The target is an antibiotic biosynthesis monooxygenase from Algimonas, or possibly one domain of it.

Target sequence: MYCIVYRFTLSQPSADTSARFIKTWSGITDYLKRECGALGSRLHQDDAGVFFAYAQWPSLAVFEASAEHDPKLDFVEMRLDWADLCEPSEVIFAGELLADLAGG

Starting antibody Fv, numbered sequentially along each chain: VH: EVQLVESGGGVVQPGGSLRLSCVASGFTHRSYNMNWVRQAPGKGLEWVAFVSSDGENKYYAESVRGRFTISRDDSKNTVFLQMDSLRPEDTAIYYCAKLILFGLFATSSKASGHWGQGTLVTVSS VL: QSALTQPASVSGSPGQSITISCTGTTSVTRRLALASWYQQHPGKAPKAIIFDVHERASGISNRFSGSKFGNTASLTISGLQAEDEADYYCAARGEGSSVLFGGGTKVTVL

Computed backbone of the complex, before any changes:
């Protein structure tokens, strides 16, 4: 299992833009699970209002193959919404899952 | 070593027809969204047509709607552009292309897109 | 009439920086949030240099950078070199799966 942590910074932080960001982030995450083989993600927010997502993929190979995915129309509109809300995202960690003691 | 190779261009009279082919290689067995983009002599780029990877969605520029038909045969890794009722303003180099306009989510992609070298279509009396 | 407007030409001397603008009409300004840029040398097919406003395509020098402000996307070429002399096109996704291209900008290196 390959895992990636993203940092997201809103361009104009507010309660409204945060709610819209969470909605758009959720739609994009659902698309990646449905169309690209992603295993899902968890979204967090720190005290400074910065968002972090922990995303999971079956393997590095599946993640890399997703870069060549040709987007469908529903993704295009979400990606435009994303661009209105958020600065370019940052990968702050990526690596193999070696142990999973959270699920049991 | 992805390659796209166009063929089928030539000289034709107004009202005539041509069929362009775009053969893809170096992509594995995967199908991709494909585009035709044309460039008239001394002019800029003009998007012409799109076909989705599954062949179910096709879109055309207004200038060619009703005259051009895009199609694909995935068993031969080939995309076609059937051009009917050709006009002098259709004179151009026609490129097939896998366009990459934006990434999915994260910034680690090193996508380059892929363009053929083009095939010339000349429509003149 | 292109919905994306570029200057017809831009020139600079070797080592200078130049910027090419791409301005959308009000109806297409949102699309420039995902702008891309193509380079075309004479007699050659175009190639992507920038996508997603800021991202360099594979093999593209860091002398090329992209930005967006308001209804304008911009391509900047720093450390201008003779091989940068080419035509440059901005592009954005239009309605459906269509693609909008700018009219193109000829870059001349003096």
């Amino acid at each position: 299992m390959y895992c990636i942590v993203y940092r997201f910074t809103l361009s104009q932080p507010s309660a409204d833009t945060s709610a819209r960001f969470i909605k758009t982030w959720s739609g994009i995450t659902d698309y990646l699970k449905r169309e690209c083989g992603a295993l899902g993600s968890r979204l967090h927010q720190d005290d400074a209002g910065v968002f972090f997502a922990y995303a999971q993929w079956p393997s590095l190979a599946v993640f890399e193959a997703s870069a060549e995915h040709d987007p469908k129309l529903d993704f295009v509109e979400m990606r435009l919404d994303w661009a209105d809300l958020c600065e370019p995202s940052e990968v702050i960690f990526a690596g193999e899952l070696l142990a999973d003691l959270a699920g049991g | 070593e992805v390659q796209l190779v166009e063929s089928g261009g030539g000289v034709v009279q107004p009202g005539g027809s041509l069929r362009l082919s775009c053969v893809a290689s170096g992509f594995t067995h995967r199908s991709y969204n494909m585009n035709w983009v044309r460039q008239a002599p001394g002019k800029g780029l003009e998007w012409v047509a799109f076909v989705s990877s599954d062949g179910e969605n096709k879109y055309y520029a207004e200038s060619v709607r009703g005259r051009f038909t895009i199609s694909r045969d995935d068993s031969k890794n080939t995309v076609f552009l059937q051009m009917d009722s050709l006009r002098p303003e259709d004179t151009a180099i026609y490129y097939c292309a896998k366009l990459i306009l934006f990434g999915l989510f994260a910034t680690s992609s090193k996508a380059s897109g892929h363009w053929g070298q083009g095939t010339l279509v000349t429509v003149s009396s | 009439q292109s919905a994306l407007t570029q200057p017809a030409s831009v020139s600079g001397s070797p080592g200078q920086s130049i910027t090419i603008s791409c301005t959308g009409t009000t109806s297409v300004t949102r699309r420039l949030a995902l702008a891309s840029w193509y380079q075309q040398h004479p007699g050659k097919a175009p190639k992507a240099i920038i996508f997603d406003v800021h991202e360099r395509a594979s093999g593209i020098s860091n002398r090329f950078s992209g930005s967006k402000f308001g209804n304008t996307a911009s391509l900047t070429i720093s450390g201008l070199q003779a091989e940068d002399e080419a035509d440059y096109y901005c592009a954005a996704r239009g309605e459906g799966s269509s693609v909008l291209f700018g009219g193109g900008t000829k870059v001349t290196v003096l």

All structures and binding changes here are computed predictions, not laboratory measurements.

Q: Are heavy L104F, heavy F105Y and light R30F together likely to harm binding?

A: Yes, the predicted harm is large. In the baseline, CDR-H3's L104 rests against target L32, S66, H69 and F75, and F105 against target Y6, F8, I28, L32 and W82. Light R30, in CDR-L1, forms salt bridges with target E77, D81 and D84. The mutant cannot be placed reliably, so its contacts are unknown. Extra bulk may crowd the largely hydrophobic patch, but no single mutation can be blamed.

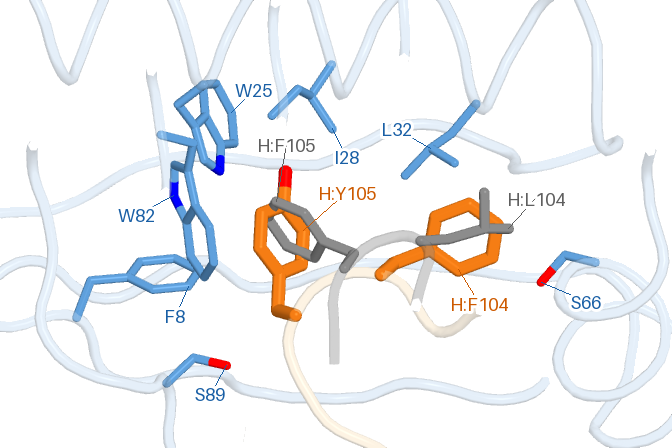
Heavy L104F and F105Y near target I28, L32, S66 and W82, with old side chains gray, new ones orange and target residues blue. Only one of the repeated predictions is pictured each time, with dashes for its possible hydrogen bonds; the text counts only contacts that most of the models share.

Q: Does combining heavy N33E, F102W and F105S weaken or strengthen the association?

A: It is predicted to do neither. S105 gives up most of the phenylalanine's packing, while W102 trades target V76 and R79 for L32, S66 and H69, hydrogen bonding to the H69 backbone. In CDR-H1, E33 loses a backbone hydrogen bond to target D70 and brings like charge close, though heavy S53 now bonds to D70. Gains and losses may cancel.

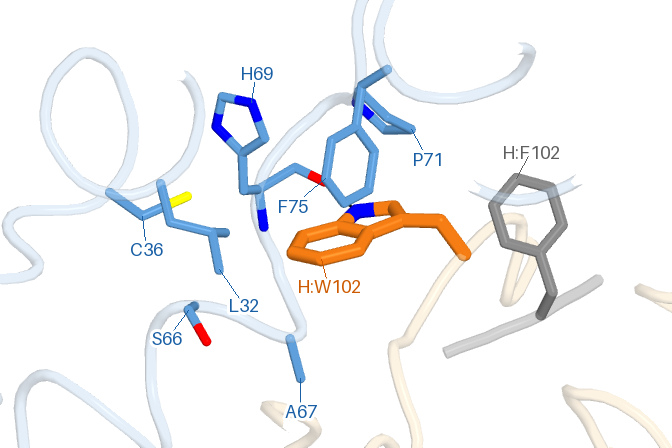
Heavy F102W with target L32, S66, H69, P71 and F75.

Q: Assume heavy L104I and light S97Y are introduced. Is binding predicted to drop?

A: No, it is predicted to rise, and this mutant becomes the baseline. I104 keeps the leucine's partners. In CDR-L3, S97 only grazes target L73, whereas the tyrosine lies against it. Covering that leucine with a ring could explain the gain, though this mutant cannot separate the two mutations.

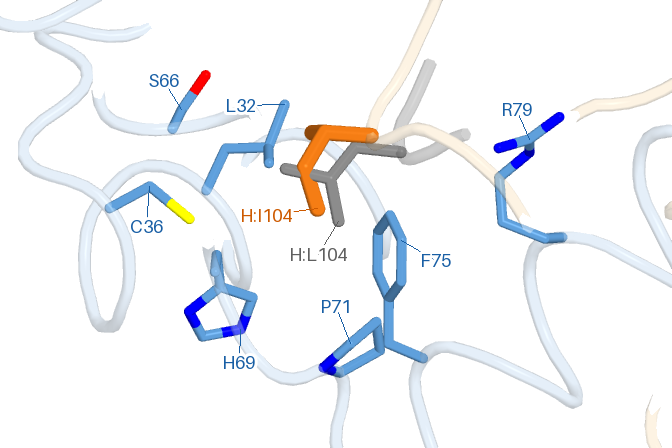
Heavy L104I with target L32, S66, H69 and F75.

Q: Is light R30Y expected to increase affinity?

A: No change is expected. The tyrosine forfeits the salt bridges to target E77, D81 and D84 and only brushes L80. Heavy K98 also loses its bonds to target E68 and D70, while heavy A106 and T107 gain packing on target Y6 and A67. The arginine's bridges seem dispensable, perhaps because water competes for those charges.

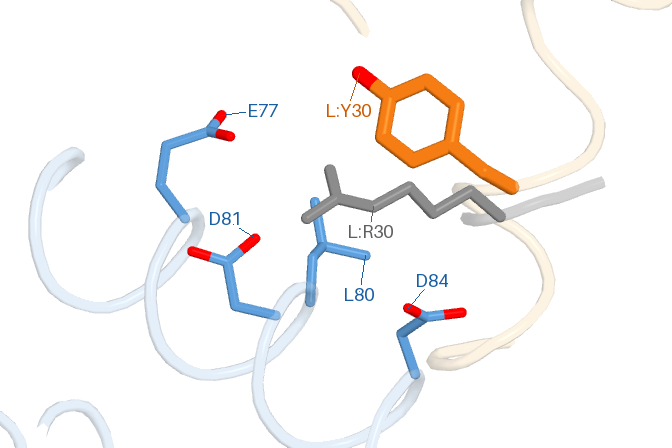
Light R30Y with target E77, L80, D81 and D84.

Q: How does a mutant with heavy I100V and S108E compare with the baseline?

A: Its predicted affinity matches closely. Both CDR-H3 positions are marginal: I100 skims target A67 and E68, and S108 skims target F63, E64 and A67. The valine still grazes E68 and the glutamate finds no lasting partner, so little is lost or gained.

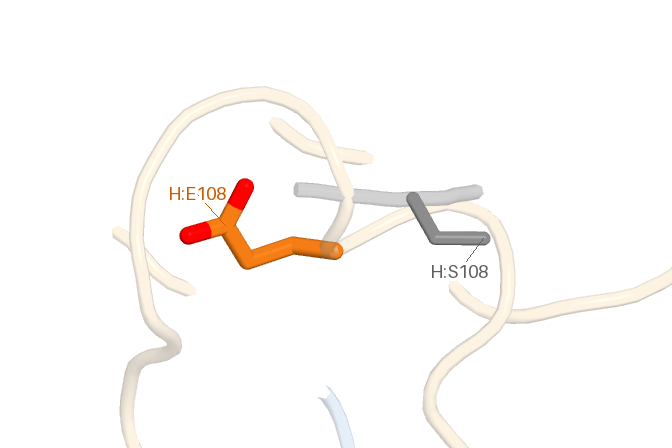
Heavy S108E, with the old binder laid onto the new pose and no target residue near enough to draw.

Q: Do heavy A106S and K110R tend to improve or spoil binding?

A: They seem to do neither in the prediction. In CDR-H3, S106 settles against target F63, which the alanine only brushes. R110 keeps the lysine's contact with target E64 and adds a salt bridge. The contacts do not explain why these additions bring no benefit.

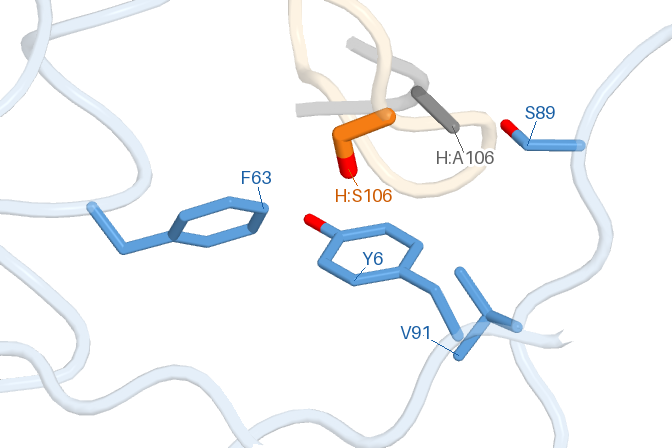
Heavy A106S with target Y6, F63, S89 and V91.

Q: Are heavy F102K, heavy A111F and light R30I likely to be harmful?

A: Yes, binding is predicted to suffer. F102 lies across target P71, F75, V76 and R79, but the lysine keeps only a backbone hydrogen bond to R79. F111, in CDR-H3, contacts target E68 instead of A67, light I30 loses steady contact, and heavy I104 leaves target L32. Since light R30Y is tolerated, a charge on the hydrophobic site at heavy 102 is a plausible culprit, though it is not tested alone.

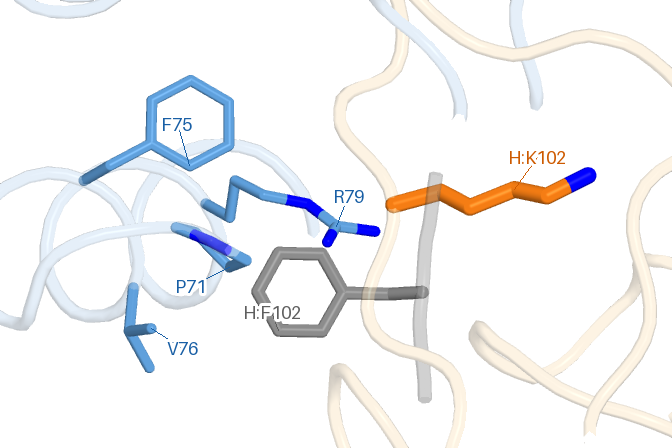
Heavy F102K with target P71, F75, V76 and R79.

Q: Does pairing heavy F105L with light R30H weaken or strengthen the association?

A: Neither, by the prediction. F105 now nestles among target F8, W25, I28 and W82, while the smaller leucine only skims Y6, I28 and L32. The histidine loses the arginine's salt bridges and just reaches target L80. Both original side chains look well placed, yet neither appears essential.

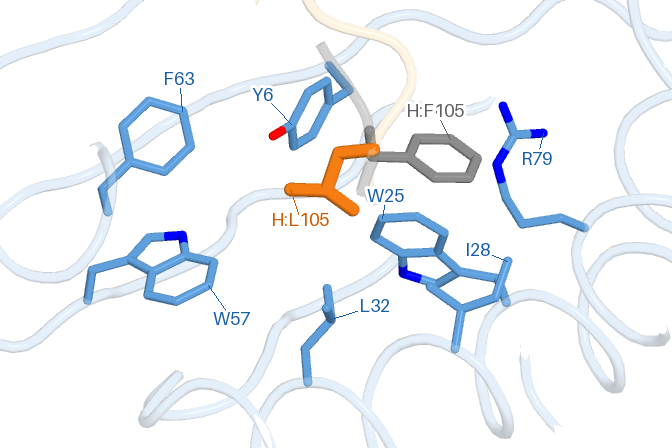
Heavy F105L with target Y6, W25, I28 and L32.

Q: Assume heavy I104L restores the original leucine. Is binding predicted to drop?

A: No, it is predicted to stay level. Either isomer contacts target L32, S66, H69 and F75, so the site seems indifferent to branching. This points to light S97Y as the likelier source of the earlier gain. The baseline keeps I104.

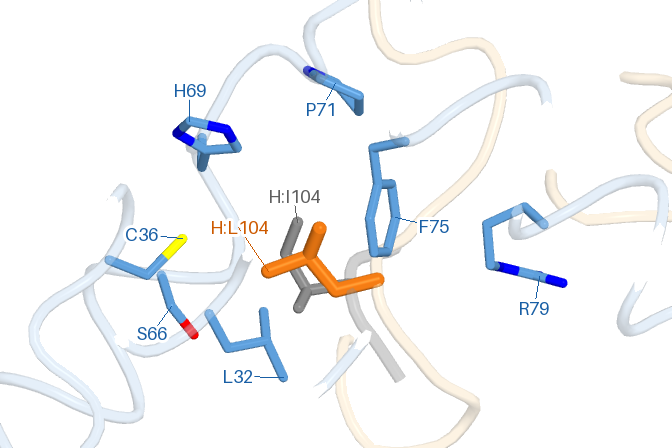
Heavy I104L with target L32, S66, H69 and F75.

Q: Is heavy G103Q expected to increase affinity?

A: No change is expected. This CDR-H3 glycine hydrogen bonds to target R79 through its backbone, and the glutamine leaves only faint contact with R79 and A67. Heavy K98 loses its bridge to target D70, but heavy Y32 and I104 gain packing against target E68 and P71, which may compensate.

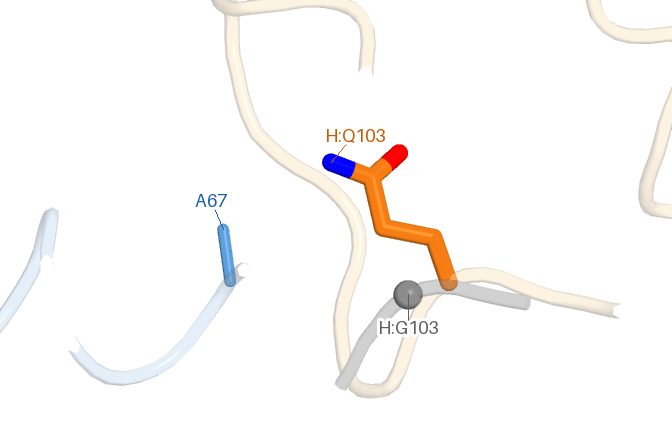
Heavy G103Q beside target A67.

Q: How does heavy F102I compare with the baseline?

A: It outperforms it in predicted affinity and becomes the new baseline. The isoleucine keeps target V76 and R79 but gives up P71 and F75, so added contact is not the explanation. A compact hydrophobic side chain may simply fit this helical surface more comfortably than a ring.

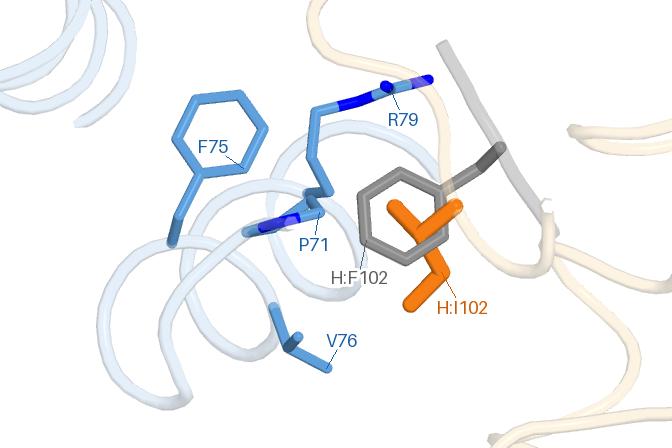
Heavy F102I with target P71, F75, V76 and R79.

Q: Does light A33N tend to improve or spoil binding?

A: It is predicted to do neither. This CDR-L1 alanine skims target L80 and A83, and the asparagine skims A83 and D84 without forming a hydrogen bond. Heavy I104 picks up contact with target S66, to no evident effect.

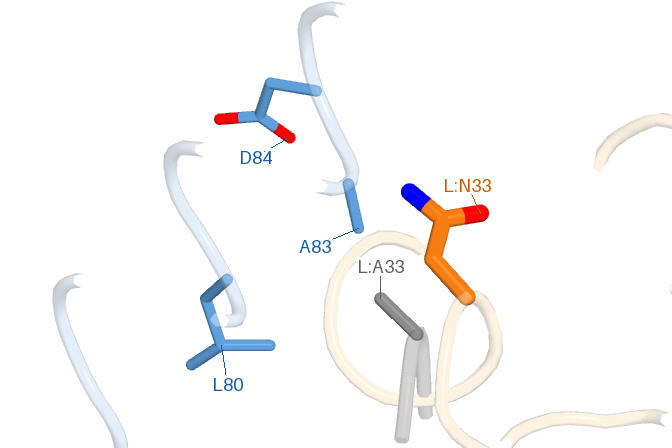
Light A33N with target L80, A83 and D84.

Q: Are heavy N33D, heavy S109R and light R93P likely to be harmful?

A: No, they are predicted to be beneficial, and all are carried forward. In CDR-H3, S109 has no steady partner, whereas the arginine lies along target E64 and forms a salt bridge with E68. In CDR-L3, proline sits against target V76, which R93 only grazes in the baseline. Heavy I102 also reaches target F75. D33 keeps the backbone hydrogen bond to target D70 but brings like charge close. The new bridge and packing may outweigh that repulsion, though no mutation is tested alone.

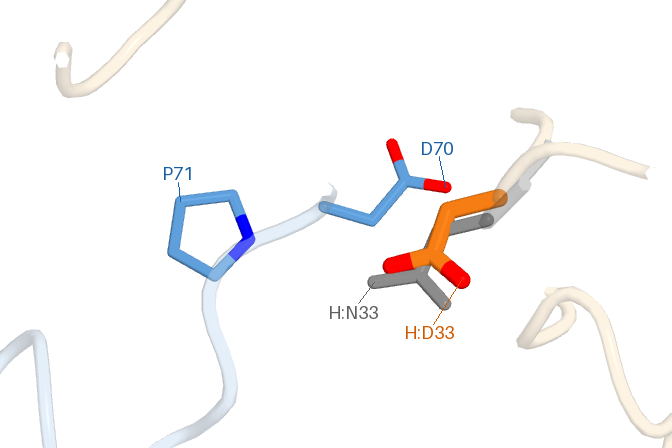
Heavy N33D with target D70 and P71.

Q: Does adding heavy H29R and light A33N weaken or strengthen the association?

A: The prediction shows neither. In CDR-H1, R29 forms a salt bridge with target D70, where the histidine has no lasting contact. Light N33 now packs against target L80 and A83 and hydrogen bonds to D84 and the L80 backbone. Light R30 loses its bridge to D84, however, so the polar contacts may partly replace one another.

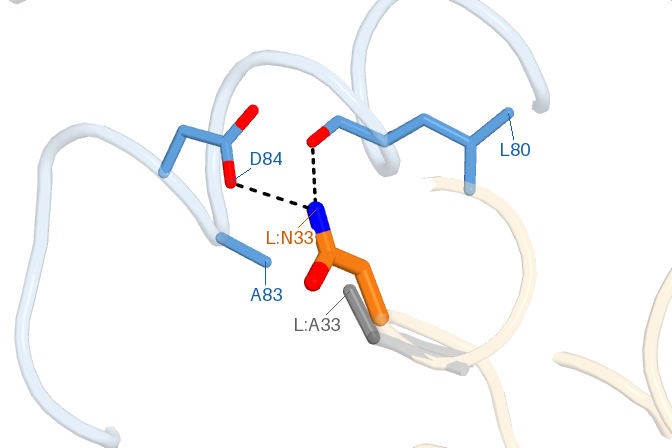
Light A33N with target L80, A83 and D84.

Q: Assume heavy H29R, heavy Y32P and light V99T are introduced. Is binding predicted to drop?

A: No, it is predicted to stay level. R29 finds no steady partner here, suggesting its bridge is unreliable. In CDR-H1, Y32 brushes target E68 and D70, and proline only D70. Light 99, in CDR-L3, has no stable contact either way. Heavy F105 slips from target W25 without apparent cost.

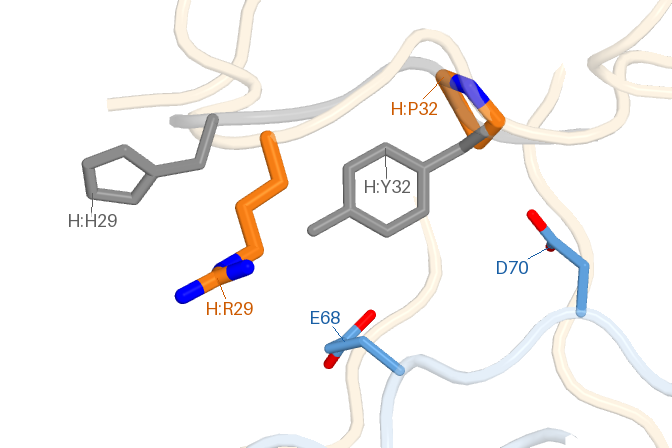
Heavy Y32P and H29R with target E68 and D70.

The best design carries heavy N33D, F102I, L104I and S109R with light R93P and S97Y. It is predicted to bind far better than the start, with a confidently modelled interface.

Final sequence: VH: EVQLVESGGGVVQPGGSLRLSCVASGFTHRSYDMNWVRQAPGKGLEWVAFVSSDGENKYYAESVRGRFTISRDDSKNTVFLQMDSLRPEDTAIYYCAKLILIGIFATSRKASGHWGQGTLVTVSS VL: QSALTQPASVSGSPGQSITISCTGTTSVTRRLALASWYQQHPGKAPKAIIFDVHERASGISNRFSGSKFGNTASLTISGLQAEDEADYYCAAPGEGYSVLFGGGTKVTVL

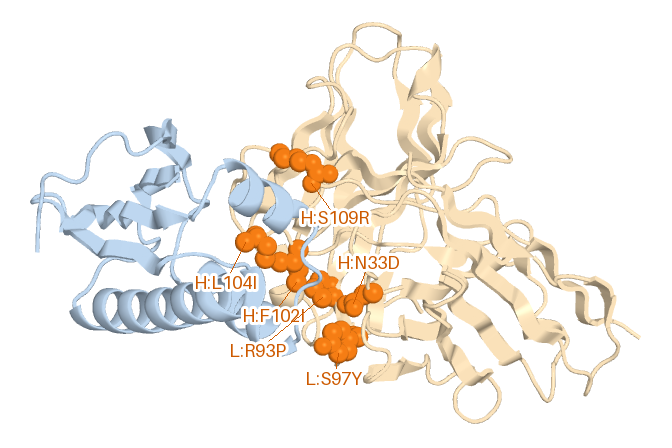
The final complex, with the target pale blue, the binder pale orange and side chains that differ from the start as orange spheres.

The predictions favor hydrophobic coverage of the target's helices. Heavy 102 does best with isoleucine against target P71, F75, V76 and R79, and heavy 104 takes isoleucine or leucine against target L32 and F75. Heavy F105 meets target Y6, W25, I28 and W82, though smaller residues are tolerated in combination. Light Y97 covers target L73, light P93 meets V76, and light L34 meets R79 and L80.

Around this patch, the favored design pairs opposite charges: heavy K98 and R109 with target E68, heavy R30 with D70, light R30 with D81 and D84, and light D52 with R79. Extra polar contacts often bring no predicted gain, and light R30 is replaceable. The predictions caution against lysine at heavy 102 and against enlarging heavy 104 and 105 together, although both warnings come from mutants with other mutations present.